# Substitutions at a minibinder's interface with flagellar FliJ

Target, flagellar FliJ protein from Zetaproteobacteria: MKLETSKLLTRLSEQERNKVETQLAELNDRKHTLEQQFLNSEAHIKQLNQQRDQAMRKRHSASLLQVFDTAFREQQNRLTSIKAGIKAMEVEKKDIFERLAKAQRTHYTYDSMHQKETKKQNRKDDLKAQRQMDDMVASRRSSSSV

Starting minibinder, 68 residues: MKKSKKISKKTKKILLDFIAFLIDIIMEIYLEIYKADEESPSPITKAIKDLLSNFLEYLLKMMSILKK

Structure prediction before any mutation:
Amino acid sequence: MKLETSKLLTRLSEQERNKVETQLAELNDRKHTLEQQFLNSEAHIKQLNQQRDQAMRKRHSASLLQVFDTAFREQQNRLTSIKAGIKAMEVEKKDIFERLAKAQRTHYTYDSMHQKETKKQNRKDDLKAQRQMDDMVASRRSSSSV
Amino acid sequence: MKKSKKISKKTKKILLDFIAFLIDIIMEIYLEIYKADEESPSPITKAIKDLLSNFLEYLLKMMSILKK
């Protein structure tokens, strides 16, 4: 493989890997946000239970019980929606892992080829430089021997 | 910011090869556990899935750092 081709393929594969790494980071941030929202909803339900228990000690009315029942149902619906979102993100994360593992292997392969080609070129350059030095020394010796 | 470590090119290549091998193995195990958790969800299966997911992220980060 030519040196310039291996350099290009290494760069392109690195860009693809970085793109997928960014997608994983963005997904993890979104998942963290949903997990915080889940914890907040759980805490809210706990507060609603405490408020209902305190209210029940004083007076019972159908409208008061219905207000609490509506609030509990709204929070339960919210928890269900958040759980579904988190589960969907787990599927997305699995797909991103597959793509990222493939992108890492592709980049590693091209980077290894590029390093091998770079080493070959450096050896050629060193041999050429040594030959040029030897020629220069021989030329000086010829000039000075009159 | 300055470098705190120097690693020879040969040592770096050996580490990258090993990490790439681990990623392949752990990814296969993760996918099997993921499938098992979908078919028969349990707290143990979910915990193993999360552990493998975290380990894969760690290995991918290590590979990225070593390439510099």

The site lay along the helices of FliJ, where Phe97, Leu100 and Tyr108 sat among charged and polar residues. The binder's first helix followed the target from Glu90 to Tyr108, while its second also reached target Arg17, Leu24 and Asn28. All structures and effects on binding were computed by a predictive model, and none was measured. Each mutant was made from, and compared with, the running best, initially the starting design.

## The surface around target Phe97 and Tyr108

Isoleucine in place of Asp24, with aspartate in place of Glu57, left predicted binding about the same. Binder Ile24 packed against target Gln104, and binder Glu28 took over the salt bridge to target Arg105. The shorter Asp57 kept its bridge to target Lys93 but lost Leu24, Asn28 and Phe97. Gains and losses may have cancelled, and neither substitution was kept.

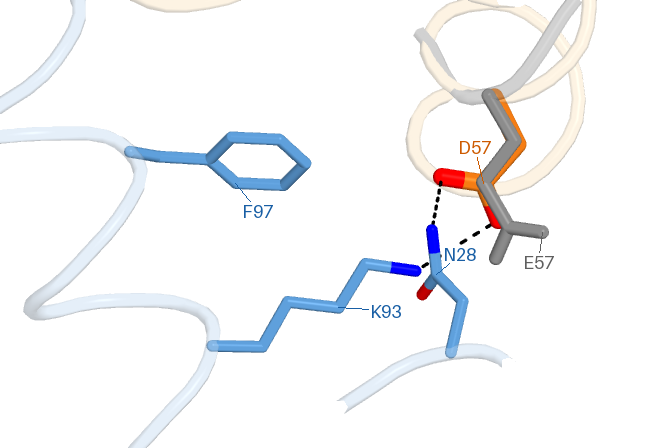
Aspartate (orange, new) in place of binder Glu57 (gray, old), with target Asn28, Lys93 and Phe97 (blue). These views use one predicted model apiece and draw its polar contacts as dashes; the text counts only contacts that most of the models share.

A mutant with tryptophan in place of Tyr30 and isoleucine in place of Leu60 was inferior by the score. The tyrosine had rested on target Lys94 and Phe97, and the leucine on Leu100 and Gln104. The model could not place this mutant reliably, and the two effects could not be separated.

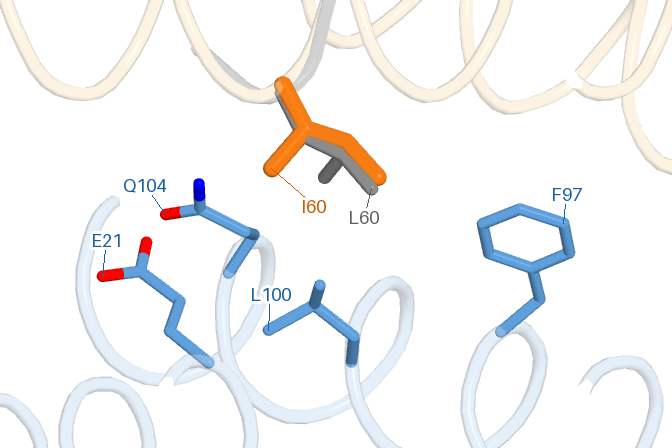
Isoleucine in place of binder Leu60, with target Glu21, Phe97, Leu100 and Gln104.

With leucine in place of Met27, predicted affinity was essentially unchanged. Leucine preserved the hydrophobic contact with target Phe97 and added Ala101, but binder Asp17 lost target Tyr108, and binder Tyr34 lost a hydrogen bond to the backbone of target Val91. The starting design was retained.

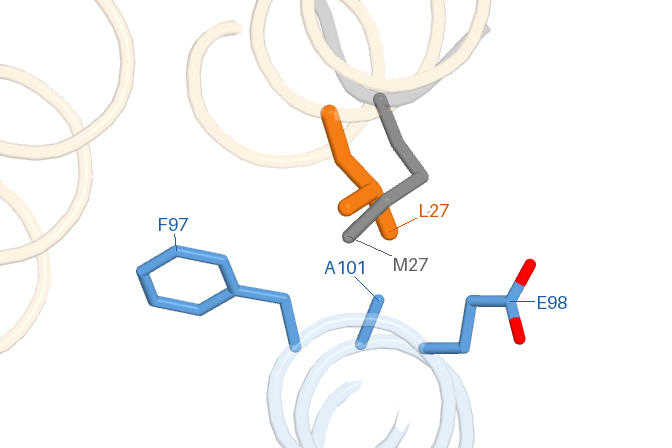
Leucine in place of binder Met27, beside target Phe97, Glu98 and Ala101.

Asparagine in place of Asp17, glutamate in place of Ile44 and histidine in place of Met63 together scored about level and were not kept. Asn17 still lay against target Tyr108, without the hydrogen bond, and position 44 made no lasting contact either way. Histidine traded methionine's packing on target Gln104 and Tyr108 for a hydrogen bond to target Arg17.

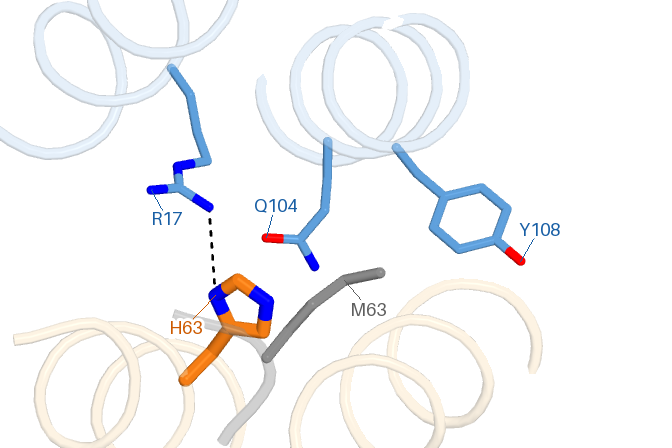
Histidine in place of binder Met63, with target Arg17, Gln104 and Tyr108.

Leucine in place of Glu57 weakened predicted binding. Besides touching target Leu24 and Phe97, glutamate had formed a hydrogen bond to Asn28 and a salt bridge to Lys93. Leucine's side chain can form neither, a plausible cause, although its own contacts were uncertain.

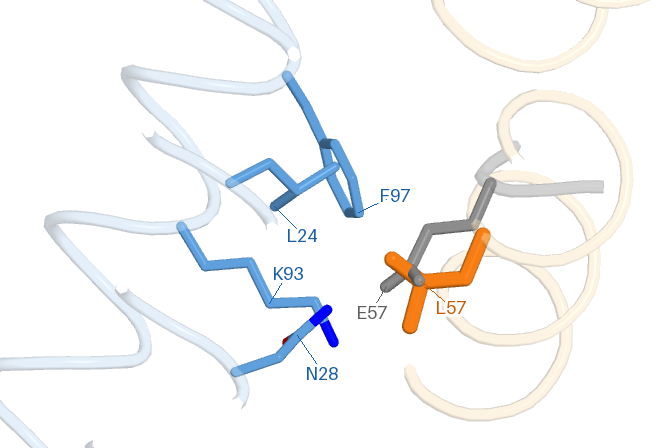
Leucine in place of binder Glu57, among target Leu24, Asn28, Lys93 and Phe97.

The mutant carrying methionine in place of Ile23, aspartate in place of Ser53 and isoleucine in place of Leu60 was less likely to bind, by the model. Ile23 had only grazed target Ala101, whereas Ser53 had hydrogen-bonded to target Lys93 and touched Phe97. No dependable complex emerged. Both mutants containing Ile60 fared poorly, casting suspicion on that β-branched residue without isolating it.

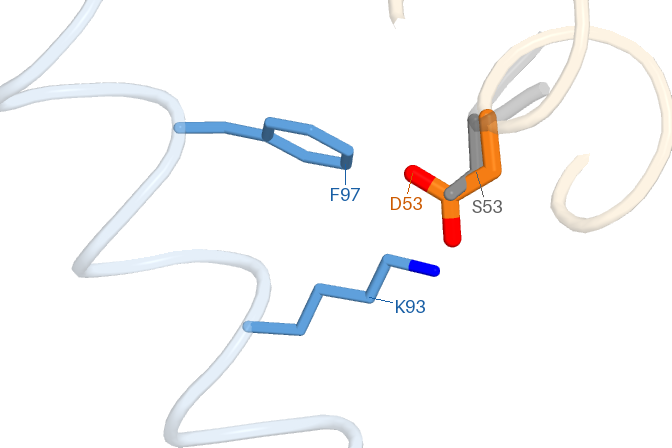
Aspartate in place of binder Ser53, with target Lys93 and Phe97.

Glycine in place of Ala20 made no appreciable difference to predicted binding and was not adopted. Neither residue held a steady contact with the target, so the methyl group apparently contributed little in this pose.

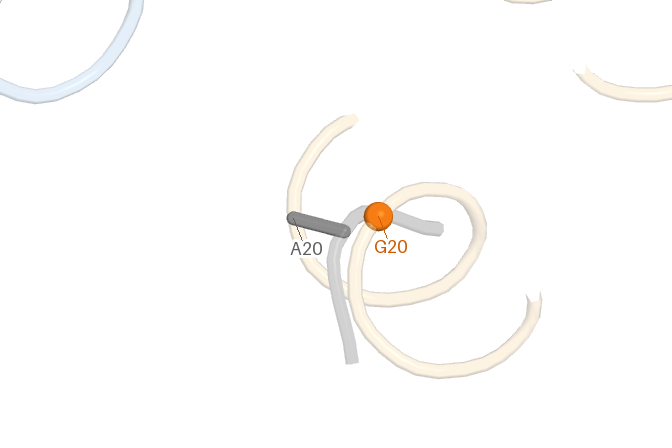
Glycine in place of binder Ala20, with no target residue near enough to draw.

With aspartate in place of Met27 and glutamine in place of Lys46, predicted affinity decreased. Methionine had covered target Phe97, and lysine had paired with target Glu90. The new pose was uncertain, but a charge beside the aromatic ring or the missing salt bridge could each have been responsible.

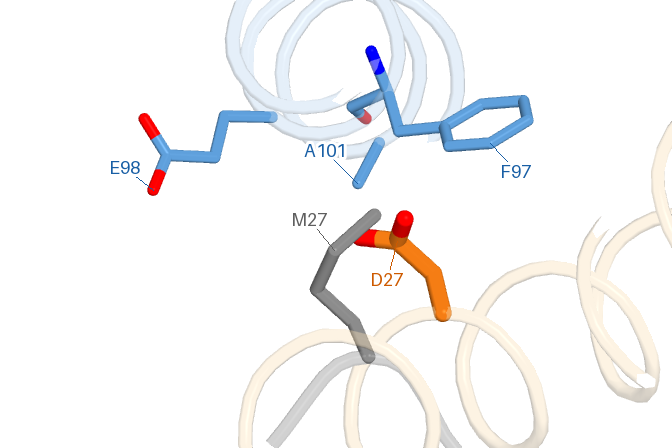
Aspartate in place of binder Met27, near target Phe97, Glu98 and Ala101.

Arginine in place of Tyr30 made predicted binding far weaker. Tyrosine's ring had lain against target Lys94 and Phe97. Although the mutant could not be positioned with confidence, arginine probably suited this spot poorly because it removed an aromatic surface and brought positive charge near a target lysine.

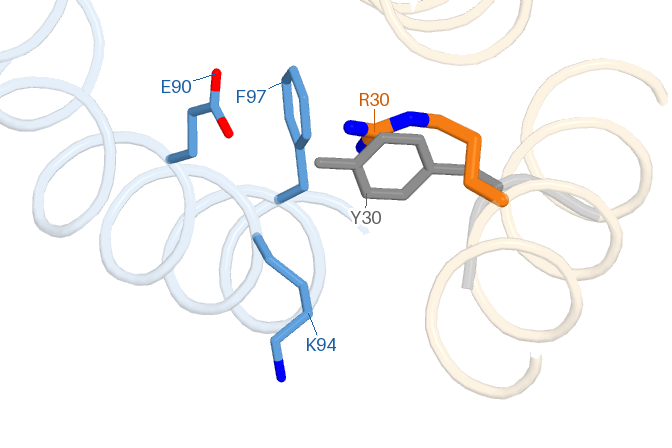
Arginine in place of binder Tyr30, with target Glu90, Lys94 and Phe97.

Glutamine in place of Leu16, glycine in place of Tyr30 and alanine in place of Leu31 gave a mutant far inferior by the score, with no reliable pose. Leu16 had packed against target Tyr108, and the other two had together covered target Lys94, Phe97 and Glu98. Lost nonpolar surface was a likely cause, and glycine may also have loosened the helix.

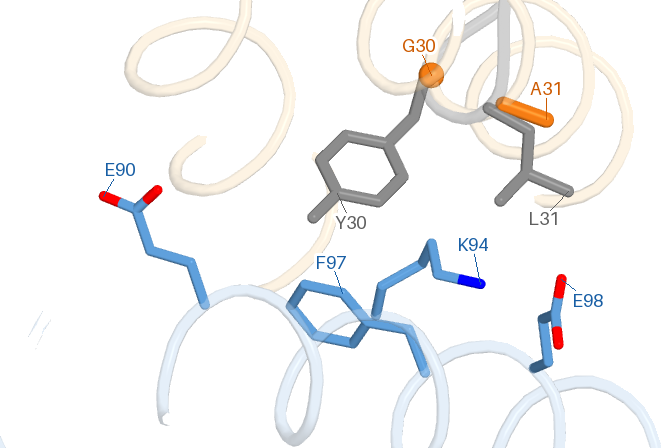
Alanine in place of binder Leu31 and glycine in place of Tyr30, with target Lys94, Phe97 and Glu98.

Leucine in place of Met27, aspartate in place of Glu28 and tryptophan in place of Tyr30 strengthened predicted binding, and this mutant became the running best. In a shifted pose, Leu27 reached beyond target Phe97 to Leu100 and Ala101, while Trp30 added target Lys93 to the tyrosine's partners. Position 28 had no steady contact before or after, and binder Lys67 gained a salt bridge to target Glu14. Broader packing may explain the gain, but Leu27 alone had been neutral, so credit belonged to the combination.

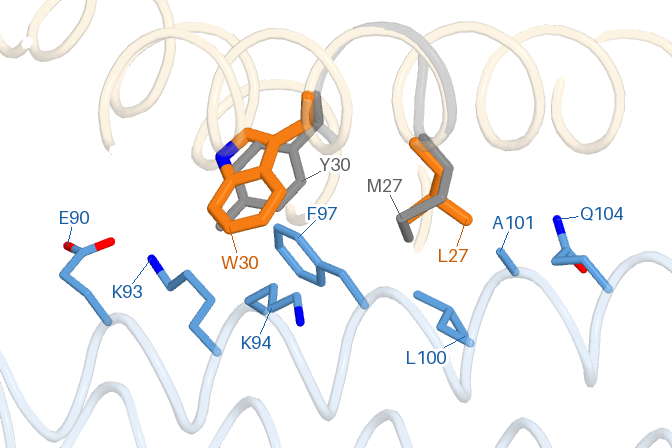
Leucine in place of binder Met27 and tryptophan in place of Tyr30, with target Lys93, Lys94, Phe97, Leu100 and Ala101.

## The edges of the site and the adjoining core

Tyrosine in place of Met63 lowered predicted affinity. In the new running best, methionine lay against target Arg17, and tyrosine did the same, so the contacts did not explain the decrease.

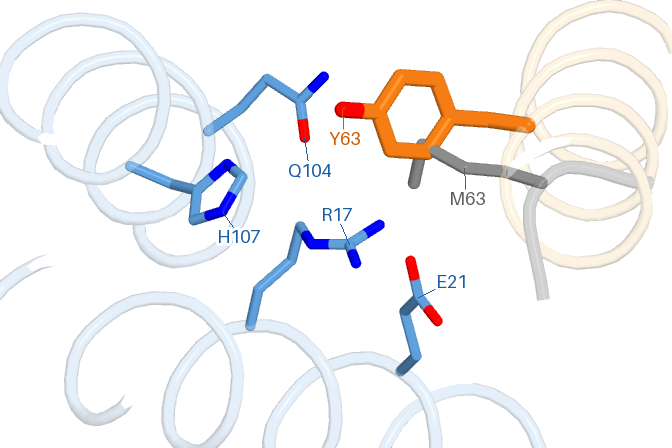
Tyrosine in place of binder Met63, with target Arg17, Glu21, Gln104 and His107.

With arginine in place of Lys13 and asparagine in place of Asp17, the design was more likely to bind, by the model, and both were carried forward. Lysine's hydrogen bond to target Gln115 gave way to glancing contacts with Asp111 and Gln115. Binder Asp17 had sat near the like-charged target Asp111, whereas neutral asparagine made no steady contact. Relief of that repulsion was a reasonable, though unisolated, explanation.

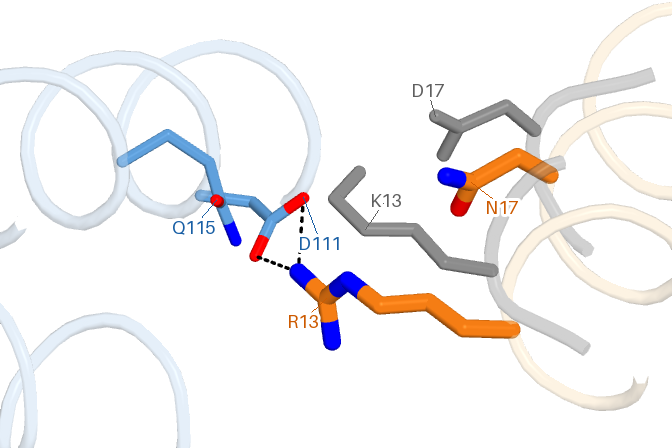
Arginine in place of binder Lys13 and asparagine in place of Asp17, with target Asp111 and Gln115.

Histidine in place of both Arg13 and Ala20, with glutamine in place of Lys67, sharply decreased predicted affinity. His13 engaged target Tyr108, His20 met target Arg105, and Gln67 hydrogen-bonded to target Arg17. However, the pose moved: binder Leu27 lost target Leu100 and Ala101, and binder Trp30 lost target Lys93. The new contacts apparently could not compensate for the disturbed central packing.

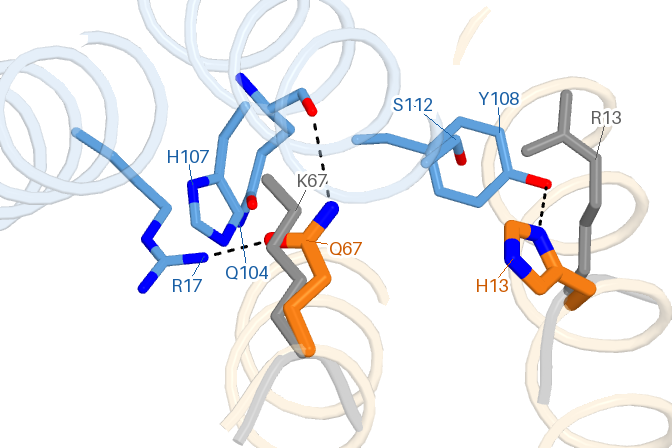
Glutamine in place of binder Lys67 and histidine in place of Arg13, with target Arg17, His107 and Tyr108.

For serine in place of Ile23, threonine in place of Leu31 and tryptophan in place of Leu60, predicted binding was weaker. The two smaller residues gave up a faint contact with target Gln104 and packing on Glu98, respectively. Trp60 spread over target Phe97, Leu100, Ala101 and Gln104, but binder Leu27 lost Leu100 and binder Trp30 lost Lys93. The large ring may have competed with existing packing.

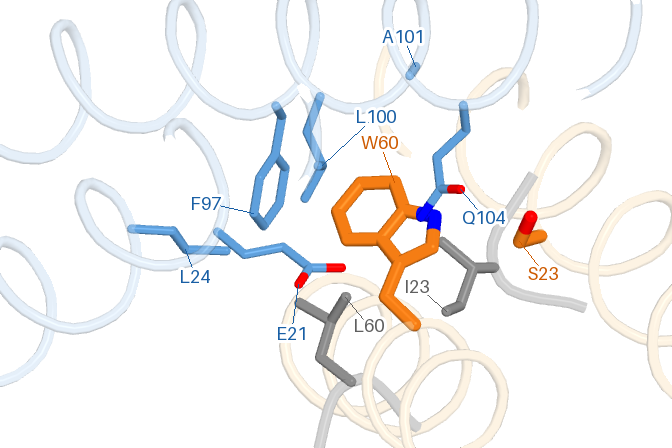
Tryptophan in place of binder Leu60 and serine in place of Ile23, with target Phe97, Leu100, Ala101 and Gln104.

Threonine in place of Ala20, combined with isoleucine in place of Tyr34, left the design far less likely to bind, by the model. Alanine had brushed target Gln104, and tyrosine had leaned on target Lys94. With no trustworthy pose, crowding at position 20 could not be distinguished from loss of the ring at 34.

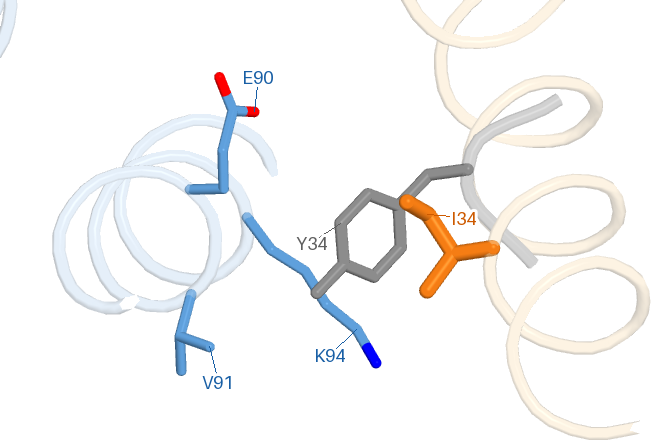
Isoleucine in place of binder Tyr34, near target Glu90, Val91 and Lys94.

## Either side of target Gln104

Arginine in place of Met63 was superior by the score and entered the running best. Methionine by then only skimmed target Arg17 and Glu21. Arginine formed a salt bridge with Glu21, hydrogen-bonded to target Gln104 and lay along Arg17. These gains seemingly outweighed the nearby like charge, along with the loss of binder Glu57's bridge to target Lys93 and binder Leu60's contact with target Leu100.

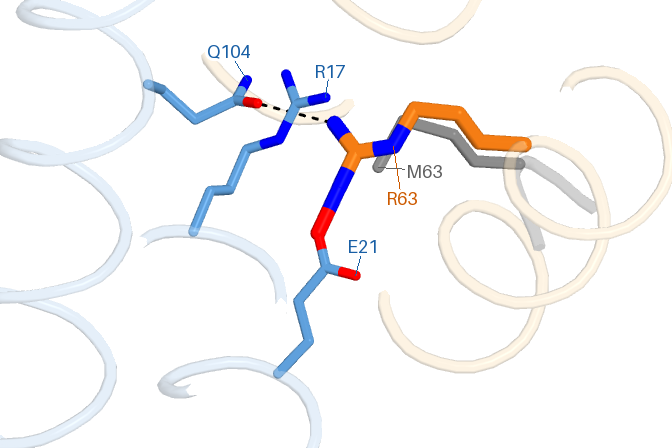
Arginine in place of binder Met63, with target Arg17, Glu21 and Gln104.

With isoleucine in place of Asp24, predicted affinity increased, and the substitution was kept. Aspartate's hydrogen bond to target Gln104 was replaced by packing against Gln104, Arg105 and Tyr108, whose carbon-rich portions can accommodate a hydrophobic neighbour. Binder Asn17, Ala20 and Ile23 gained contacts with target Gln115, Tyr108 and Gln104, respectively, although binder Arg63 lost its bond to Gln104. The same isoleucine had brought no gain alongside Asp57, suggesting that this partner or the earlier background had masked its benefit.

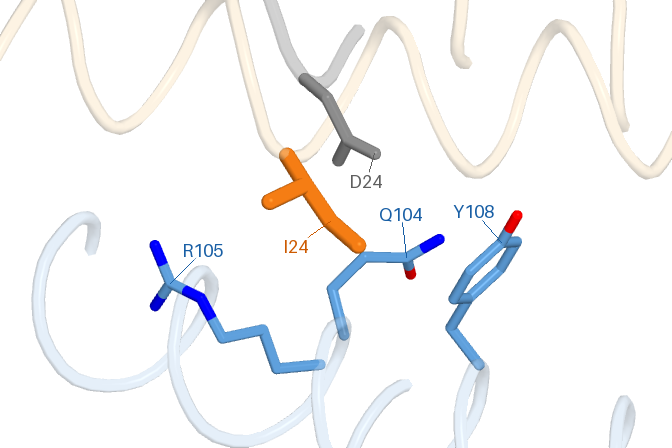
Isoleucine in place of binder Asp24, with target Gln104, Arg105 and Tyr108.

## The whole interface

The best design overall carried Arg13, Asn17, Ile24, Leu27, Asp28, Trp30 and Arg63. Its predicted binding was far stronger than that of the starting design, and its interface was modelled with confidence.

Final sequence: MKKSKKISKKTKRILLNFIAFLIIIILDIWLEIYKADEESPSPITKAIKDLLSNFLEYLLKMRSILKK

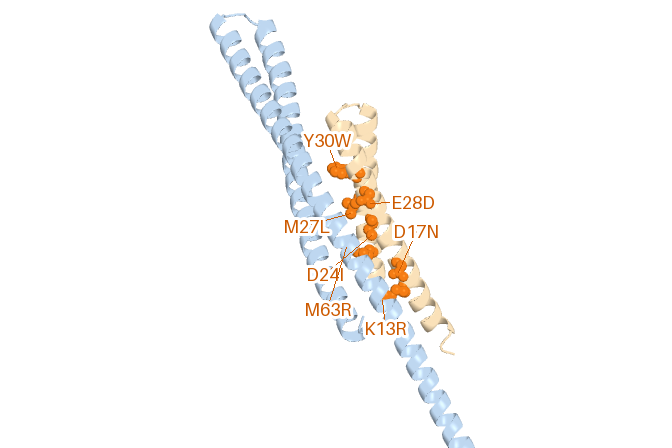
The final complex, with the target pale blue, the binder pale orange and side chains differing from the start as orange spheres.

The predictions favored a hydrophobic cluster around target Phe97, supplied by binder Leu27, Trp30, Leu31 and Leu56. Aromatic Tyr34 extended it over target Lys94, and aliphatic Ile24 over target Gln104, Arg105 and Tyr108. Around this packing they favored complementary polar groups: binder Ser53 and Glu57 hydrogen-bonded to target Lys93 and Asn28, while binder Asp28, Arg63 and Lys67 paired with target Arg105, Glu21 and Glu14. Binder Arg13 and neutral Asn17, favored as a pair, met target Gln115.

Single substitutions in the binder argued against arginine at 30, leucine at 57 and tyrosine at 63. Less directly, combined mutants argued against charge at 27, larger residues at 20, smaller ones at 30, 31 or 34, and replacing Leu60. Added contacts were not favored when they came at the expense of the packing made by Leu27 and Trp30.